# A helical minibinder against a Bacteroidota bacteriocin-protection protein

The binder covered a largely helical surface of a bacteriocin-protection protein from Bacteroidota, where aromatic and aliphatic side chains lay among charged ones. Two helices of the 64-residue minibinder faced this surface.

Target sequence, possibly a single domain of the protein: MEEGGMQTAGLQAIARAKAEGLWDFMEDVDNLVIPEDLAQALAGNQEARLFFEGINASSKRFVLRWIKLAKTAETRQSRIEKIVALSAEGKKLPGS

Starting binder: PPSRSSRILEALRDFKRIIIYLKGGDADDIEDVMDLMEAIIEQLEGDDREDAQDLLDDARAAVD

Modelled complex:
């Protein structure tokens, strides 16, 4: 019944970036757009949310890029959970 | 306001830091981030391209 195979998200992301220019790929991060899943995870922990909202733009962009580069939904969720846990402790990602 | 070139170099510096953070972990993720850096470098010229290449070289050396 199903037609057409699914292609891997990583291969499609690379092809799209090359065809459309890489600025569009990073535009949401540059504009500090908080994805819905991260926003929901932060809403569930007020201390984490307040910390994350208070860090500077460069530190926010580092986090958003790290989450965006996750190859699978499982890895993406794990990275979101790490950010919430660190933010609840008042800590940024190492190296940020 | 920061130029688009400045934003791209900031992203590349973040990608290098992400690669170093991932060292000893997800080798496929590291390779994917390096491939993205290479694709970005191909669209740069002059000093920006040289700076970008240095960042990729540093990332490769760090995980070697």

All structures and outcomes were computed, and none was confirmed by experiment. A script chose the substitutions, making each mutant from the best design so far.

## The middle of helix 1

The first substitution, A11S, added a hydroxyl to a binder alanine that rested against target M26 and R65. The mutant ranked lower than the starting design and could not be placed reliably on the target. The hydroxyl may have been costly to bury without a hydrogen-bond partner.

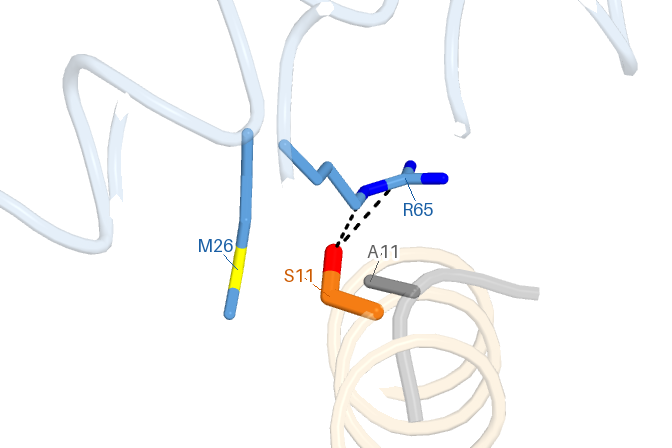
A11S beside target M26 and R65, with the old side chain gray, the new one orange and target residues blue. Each close-up shows one of several predicted models, with close polar atoms joined by dashes; a bond that most other predictions lack is treated as absent in the text.

D14E/I18T altered an aspartate that touched target F62 and formed a salt bridge with R65, along with an isoleucine nestled among target F62, R65, W66 and L69. The pair was predicted to be severely damaging, and no dependable complex emerged. Smaller, polar threonine probably covered this patch poorly, although either substitution could have been responsible.

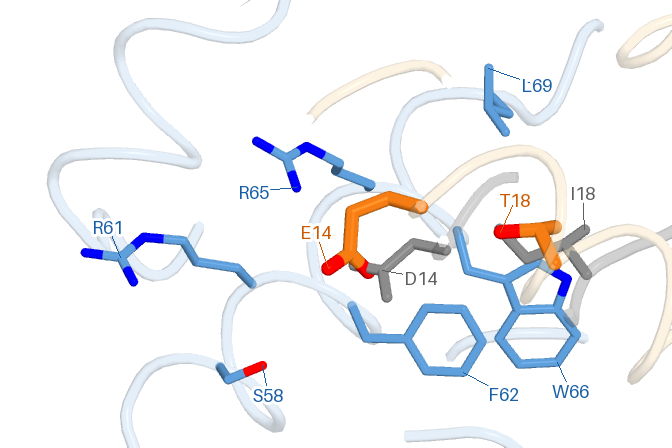
D14E/I18T with target F62, R65, W66 and L69.

D14E/I18F changed the same two contact residues, this time placing an aromatic ring at position 18. It ranked far lower, again without a credible binding mode. The ring may have fitted badly, but the glutamate common to both mutants obscured its effect.

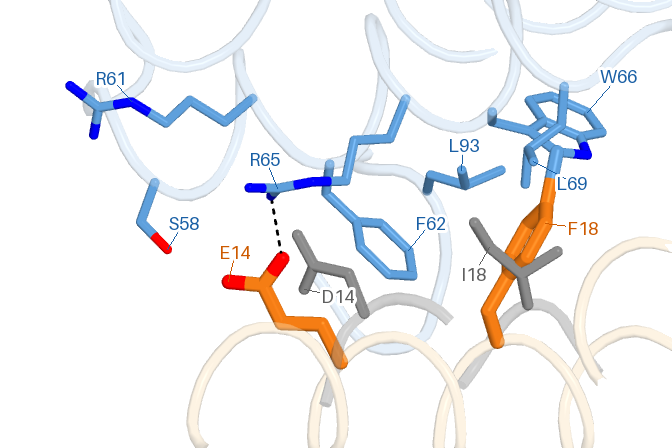
D14E/I18F among target F62, R65, W66 and L69.

## Around the turn between the helices

D28A removed a carboxylate that only grazed target K71. The change was predicted to be tolerated, with no real gain, and was not kept. Alanine made no lasting contact, while binder L36 came to rest on target L22. The aspartate had apparently contributed little.

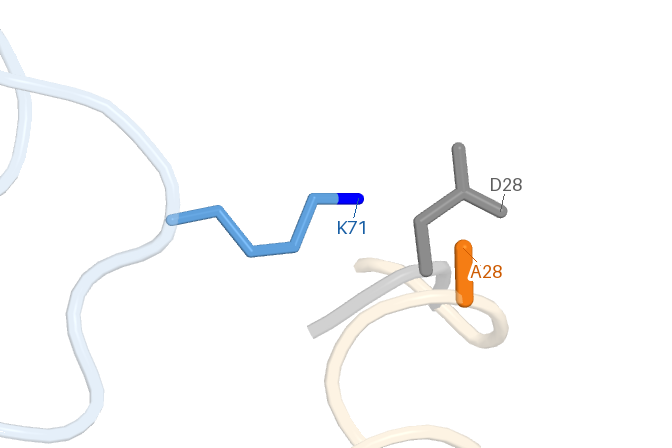
D28A near target K71.

In L22E, an acid replaced a binder leucine that had brushed target R79. This mutant ranked higher and became the best design so far. The glutamate formed a salt bridge with target R79 and a hydrogen bond to target W66, and binder D29 gained contact with target K71. A carboxylate plausibly suited a site offering both a positive charge and an indole NH donor.

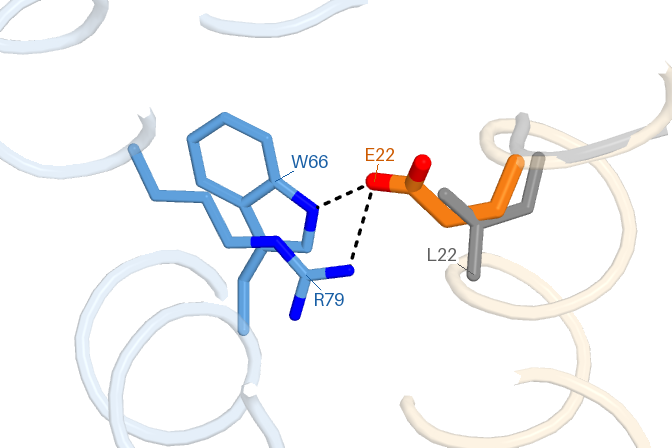
L22E with target W66 and R79.

## Along both helices

Near the binder's amino terminus, R4I replaced an arginine lying against target W23. It was predicted to diminish binding. Isoleucine kept no steady hold on the target, and new contacts from binder E10 to target R65 and binder I18 to target L69 did not compensate. Arginine's reach, and perhaps its attraction to an aromatic face, seemed to matter.

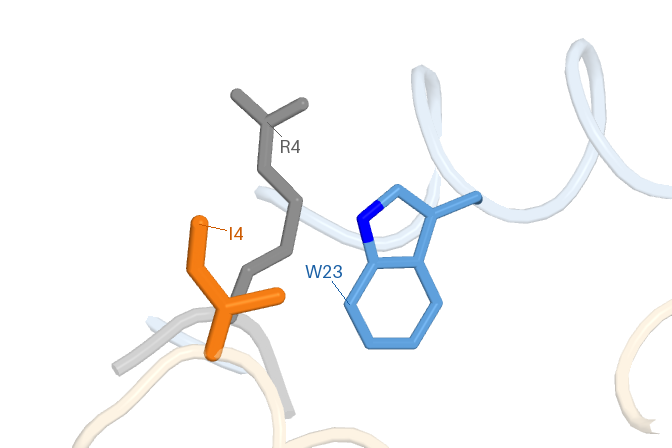
R4I beside target W23.

D14L exchanged the aspartate that met target F62 and R65 for a hydrocarbon of similar shape. The mutant ranked far lower, and its position on the target became uncertain. Losing the salt bridge to R65 was the likeliest cause.

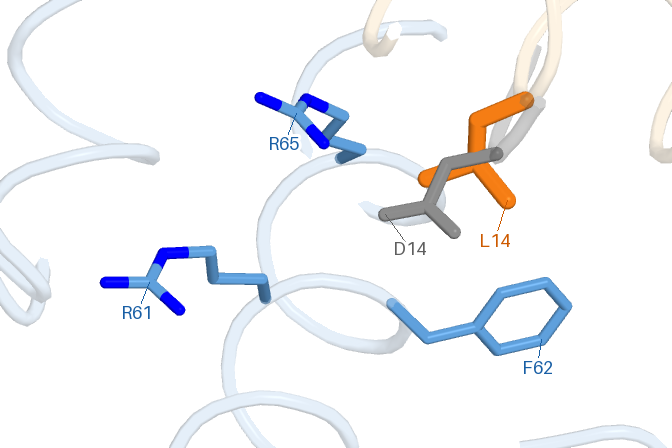
D14L with target R61, F62 and R65.

On helix 2, V33I enlarged a valine that leaned on target L69. The ranking was essentially unchanged, so valine stayed. Isoleucine touched the same leucine, its extra carbon apparently adding nothing useful.

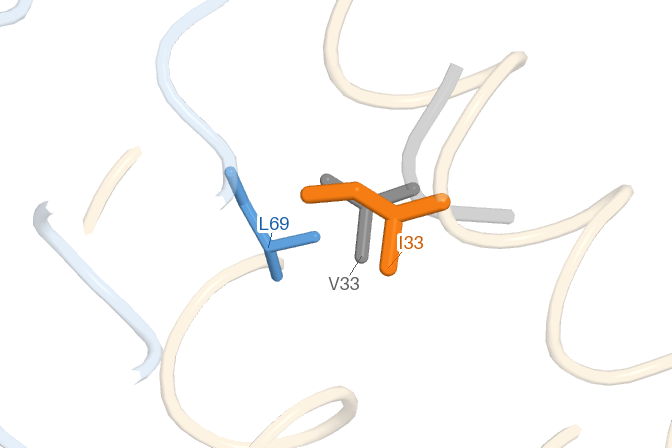
V33I beside target L69.

F15R/D29R put arginines in place of a phenylalanine that lay on target R65 and L69 and an aspartate that touched target K71. Predicted binding fell steeply, and no convincing arrangement was found. Added positive charge was probably unwelcome on this basic surface, though the two effects could not be separated.

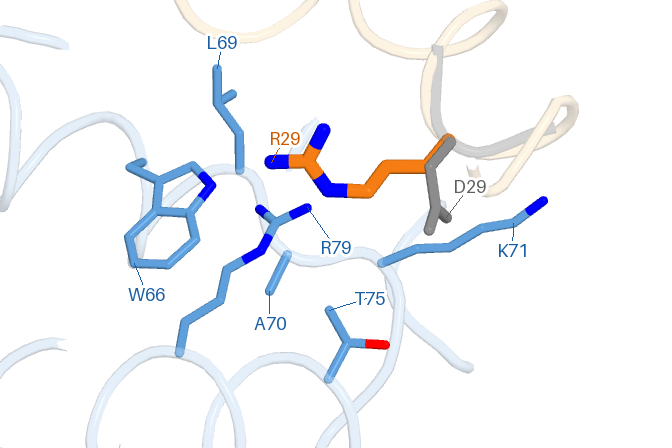
D29R, overlaid on the earlier design's pose, near target L69, K71 and R79.

E10R/I18F reversed the charge of a glutamate that skimmed target S58, R61 and R65, and enlarged the isoleucine lying on target F62, R65 and W66. The combination ranked far lower and gave no trustworthy complex. Repulsion from the target's arginines, crowding by the ring, or both could have explained it.

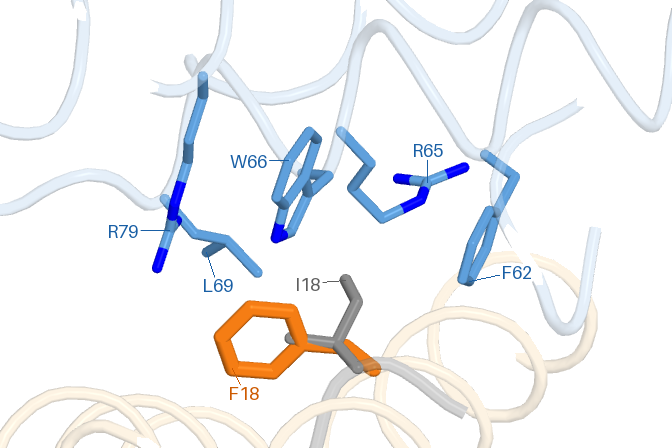
I18F among target F62, R65, W66 and L69.

R7E reversed the charge of a binder arginine resting against target D30. It was predicted to be highly damaging. The glutamate sat close to that aspartate, the binder shifted, and binder R17 lost its hydrogen bond to the backbone of target G95. Repulsion between the acids may thus have disturbed even distant contacts.

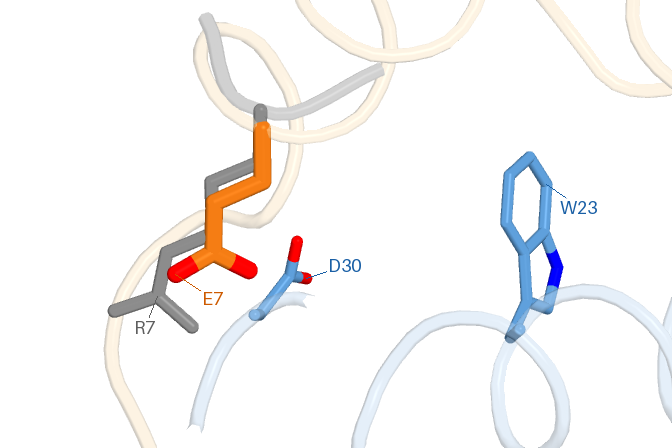
R7E with target W23 and D30.

F15N/D35L replaced the ring lying on target R65 and L69 with a small amide, and an aspartate lacking any regular target contact with leucine. This mutant ranked far below the best design so far, with its placement unresolved. Loss of hydrophobic bulk at position 15 seemed the likelier cause, but was not tested apart from D35L.

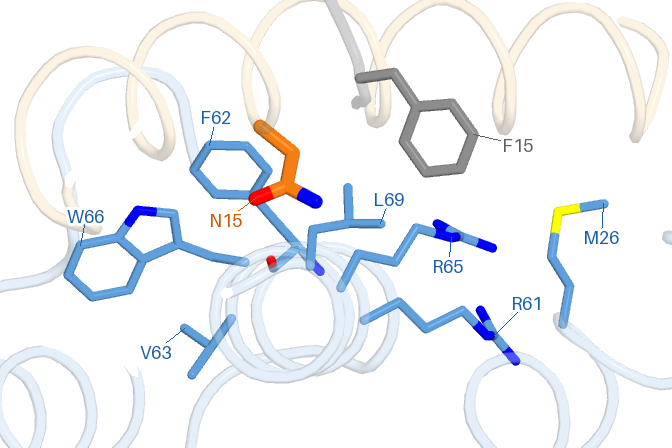
F15N, overlaid on the earlier design's pose, near target M26, R65 and L69.

## Facing target F62, R65 and W66

Y21M exchanged a tyrosine that contacted target W66, L93 and P94 for methionine. The substitution was predicted to boost binding and was carried forward. Methionine settled against target F62 and W66, while binder E10 gained a salt bridge to target R65. The flexible thioether may have followed the aromatic surfaces better than a rigid ring.

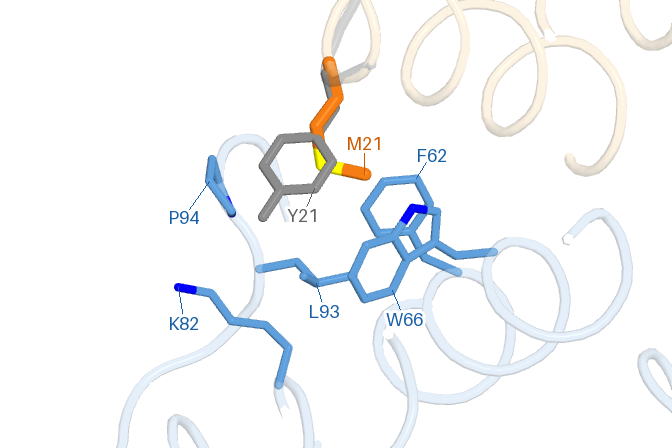
Y21M with target F62, W66, L93 and P94.

D14S shortened and neutralized the aspartate that touched target F62 and paired with R65. The mutant ranked lower. Serine still met F62 and hydrogen-bonded to R65, against which binder E10 now also rested, but a neutral hydrogen bond was presumably an incomplete replacement for the salt bridge.

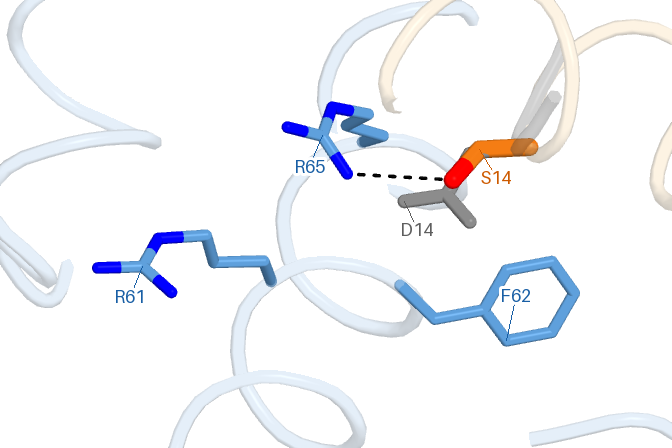
D14S beside target R61, F62 and R65.

F15M replaced the phenylalanine, by then in contact with target M26, R65 and L69. Predicted to be advantageous, it joined the best design so far. Methionine only brushed those residues, and target R65 lost its salt bridge with binder E10 and its contact with binder I18. However, binder D29 now touched target A70 and hydrogen-bonded to the backbone of target K71. The local contacts did not explain the gain; a slimmer hydrophobic residue may have let helix 2 settle differently.

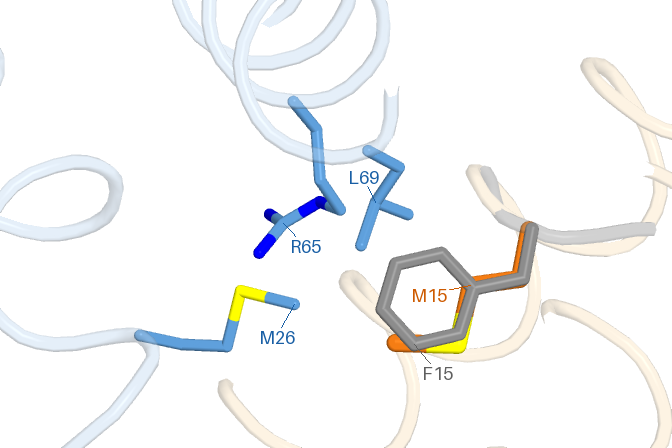
F15M with target M26, R65 and L69.

D14E, now made alone, added a methylene to the acid facing target F62 and R65. It was predicted to diminish binding, even though glutamate kept those contacts and added a salt bridge to target R61. Binder I18 and L36 gained contacts with target R65 and L22, respectively, but binder A11, M21 and D29 lost theirs with target R65, P94 and A70. The longer side chain perhaps formed its ion pairs at the expense of the surrounding fit.

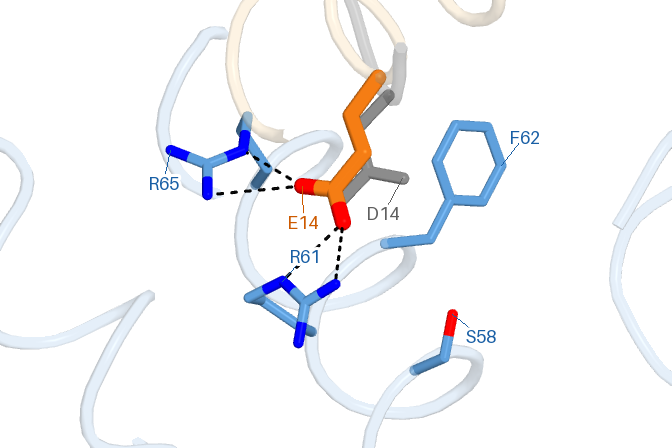
D14E among target S58, R61, F62 and R65.

## Beside the target's loops

R17M/D29Y changed both helices. Binder R17 had touched target F62 and hydrogen-bonded to the G95 backbone. Binder D29 had contacted target A70 and K71, hydrogen-bonded to the K71 backbone and formed a salt bridge with R79. The mutant ranked higher and was retained.

Methionine lay against target F62 and G95. Tyrosine rested on target L69 and K71, with hydrogen bonds to the L69 backbone and to R79. Binder D26 gained a salt bridge to target K71, and binder D32 met target A13 and hydrogen-bonded to the I14 backbone. Binder M21 lost contact with target P94, and binder E22 its hydrogen bond to target W66. The new interactions probably outweighed the losses, but neither substitution could be credited alone.

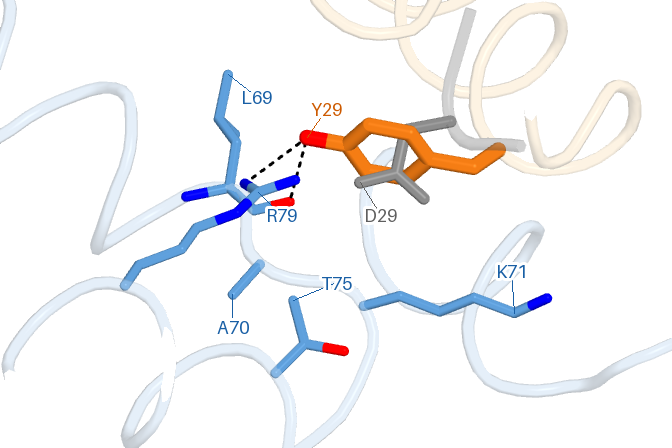
D29Y with target L69, A70, K71 and R79.

## The interface as a whole

The best design overall carried F15M/R17M/Y21M/L22E/D29Y. It ranked far higher than the starting binder, and its interface was predicted with confidence.

Final binder: PPSRSSRILEALRDMKMIIIMEKGGDADYIEDVMDLMEAIIEQLEGDDREDAQDLLDDARAAVD

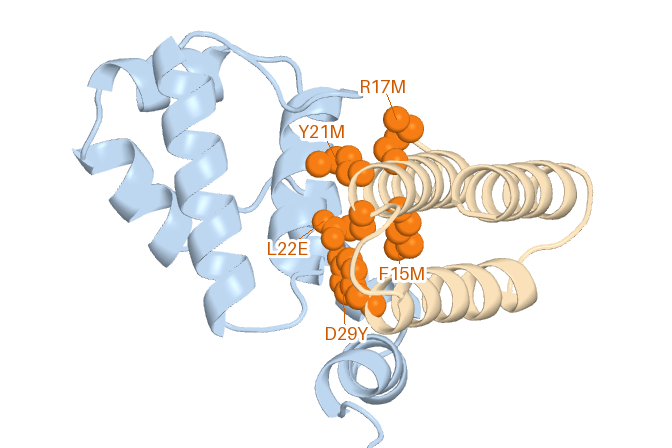
The final complex, with the target pale blue, the binder pale orange and side chains differing from the start as orange spheres.

The predictions favored a hydrophobic strip on helix 1 bordered by well-placed charges. Binder M17, I18 and M21 covered the patch around target F62 and W66, and methionine was preferred to phenylalanine at position 15. The target's arginines were best met by acids: a short aspartate at binder position 14 for R65, and glutamate at 22 for R79. Binder arginines at 4 and 7 suited target W23 and D30, while tyrosine at 29, tested only with M17, supplied both packing and hydrogen bonds.

The predictions disfavored an acid facing target D30, isoleucine at binder position 4, serine in place of the small nonpolar A11, and any tested lengthening or neutralizing of D14. Double mutants also cautioned, less conclusively, against arginine at 10 or 29, polar or charged residues at 15, and threonine or phenylalanine at 18.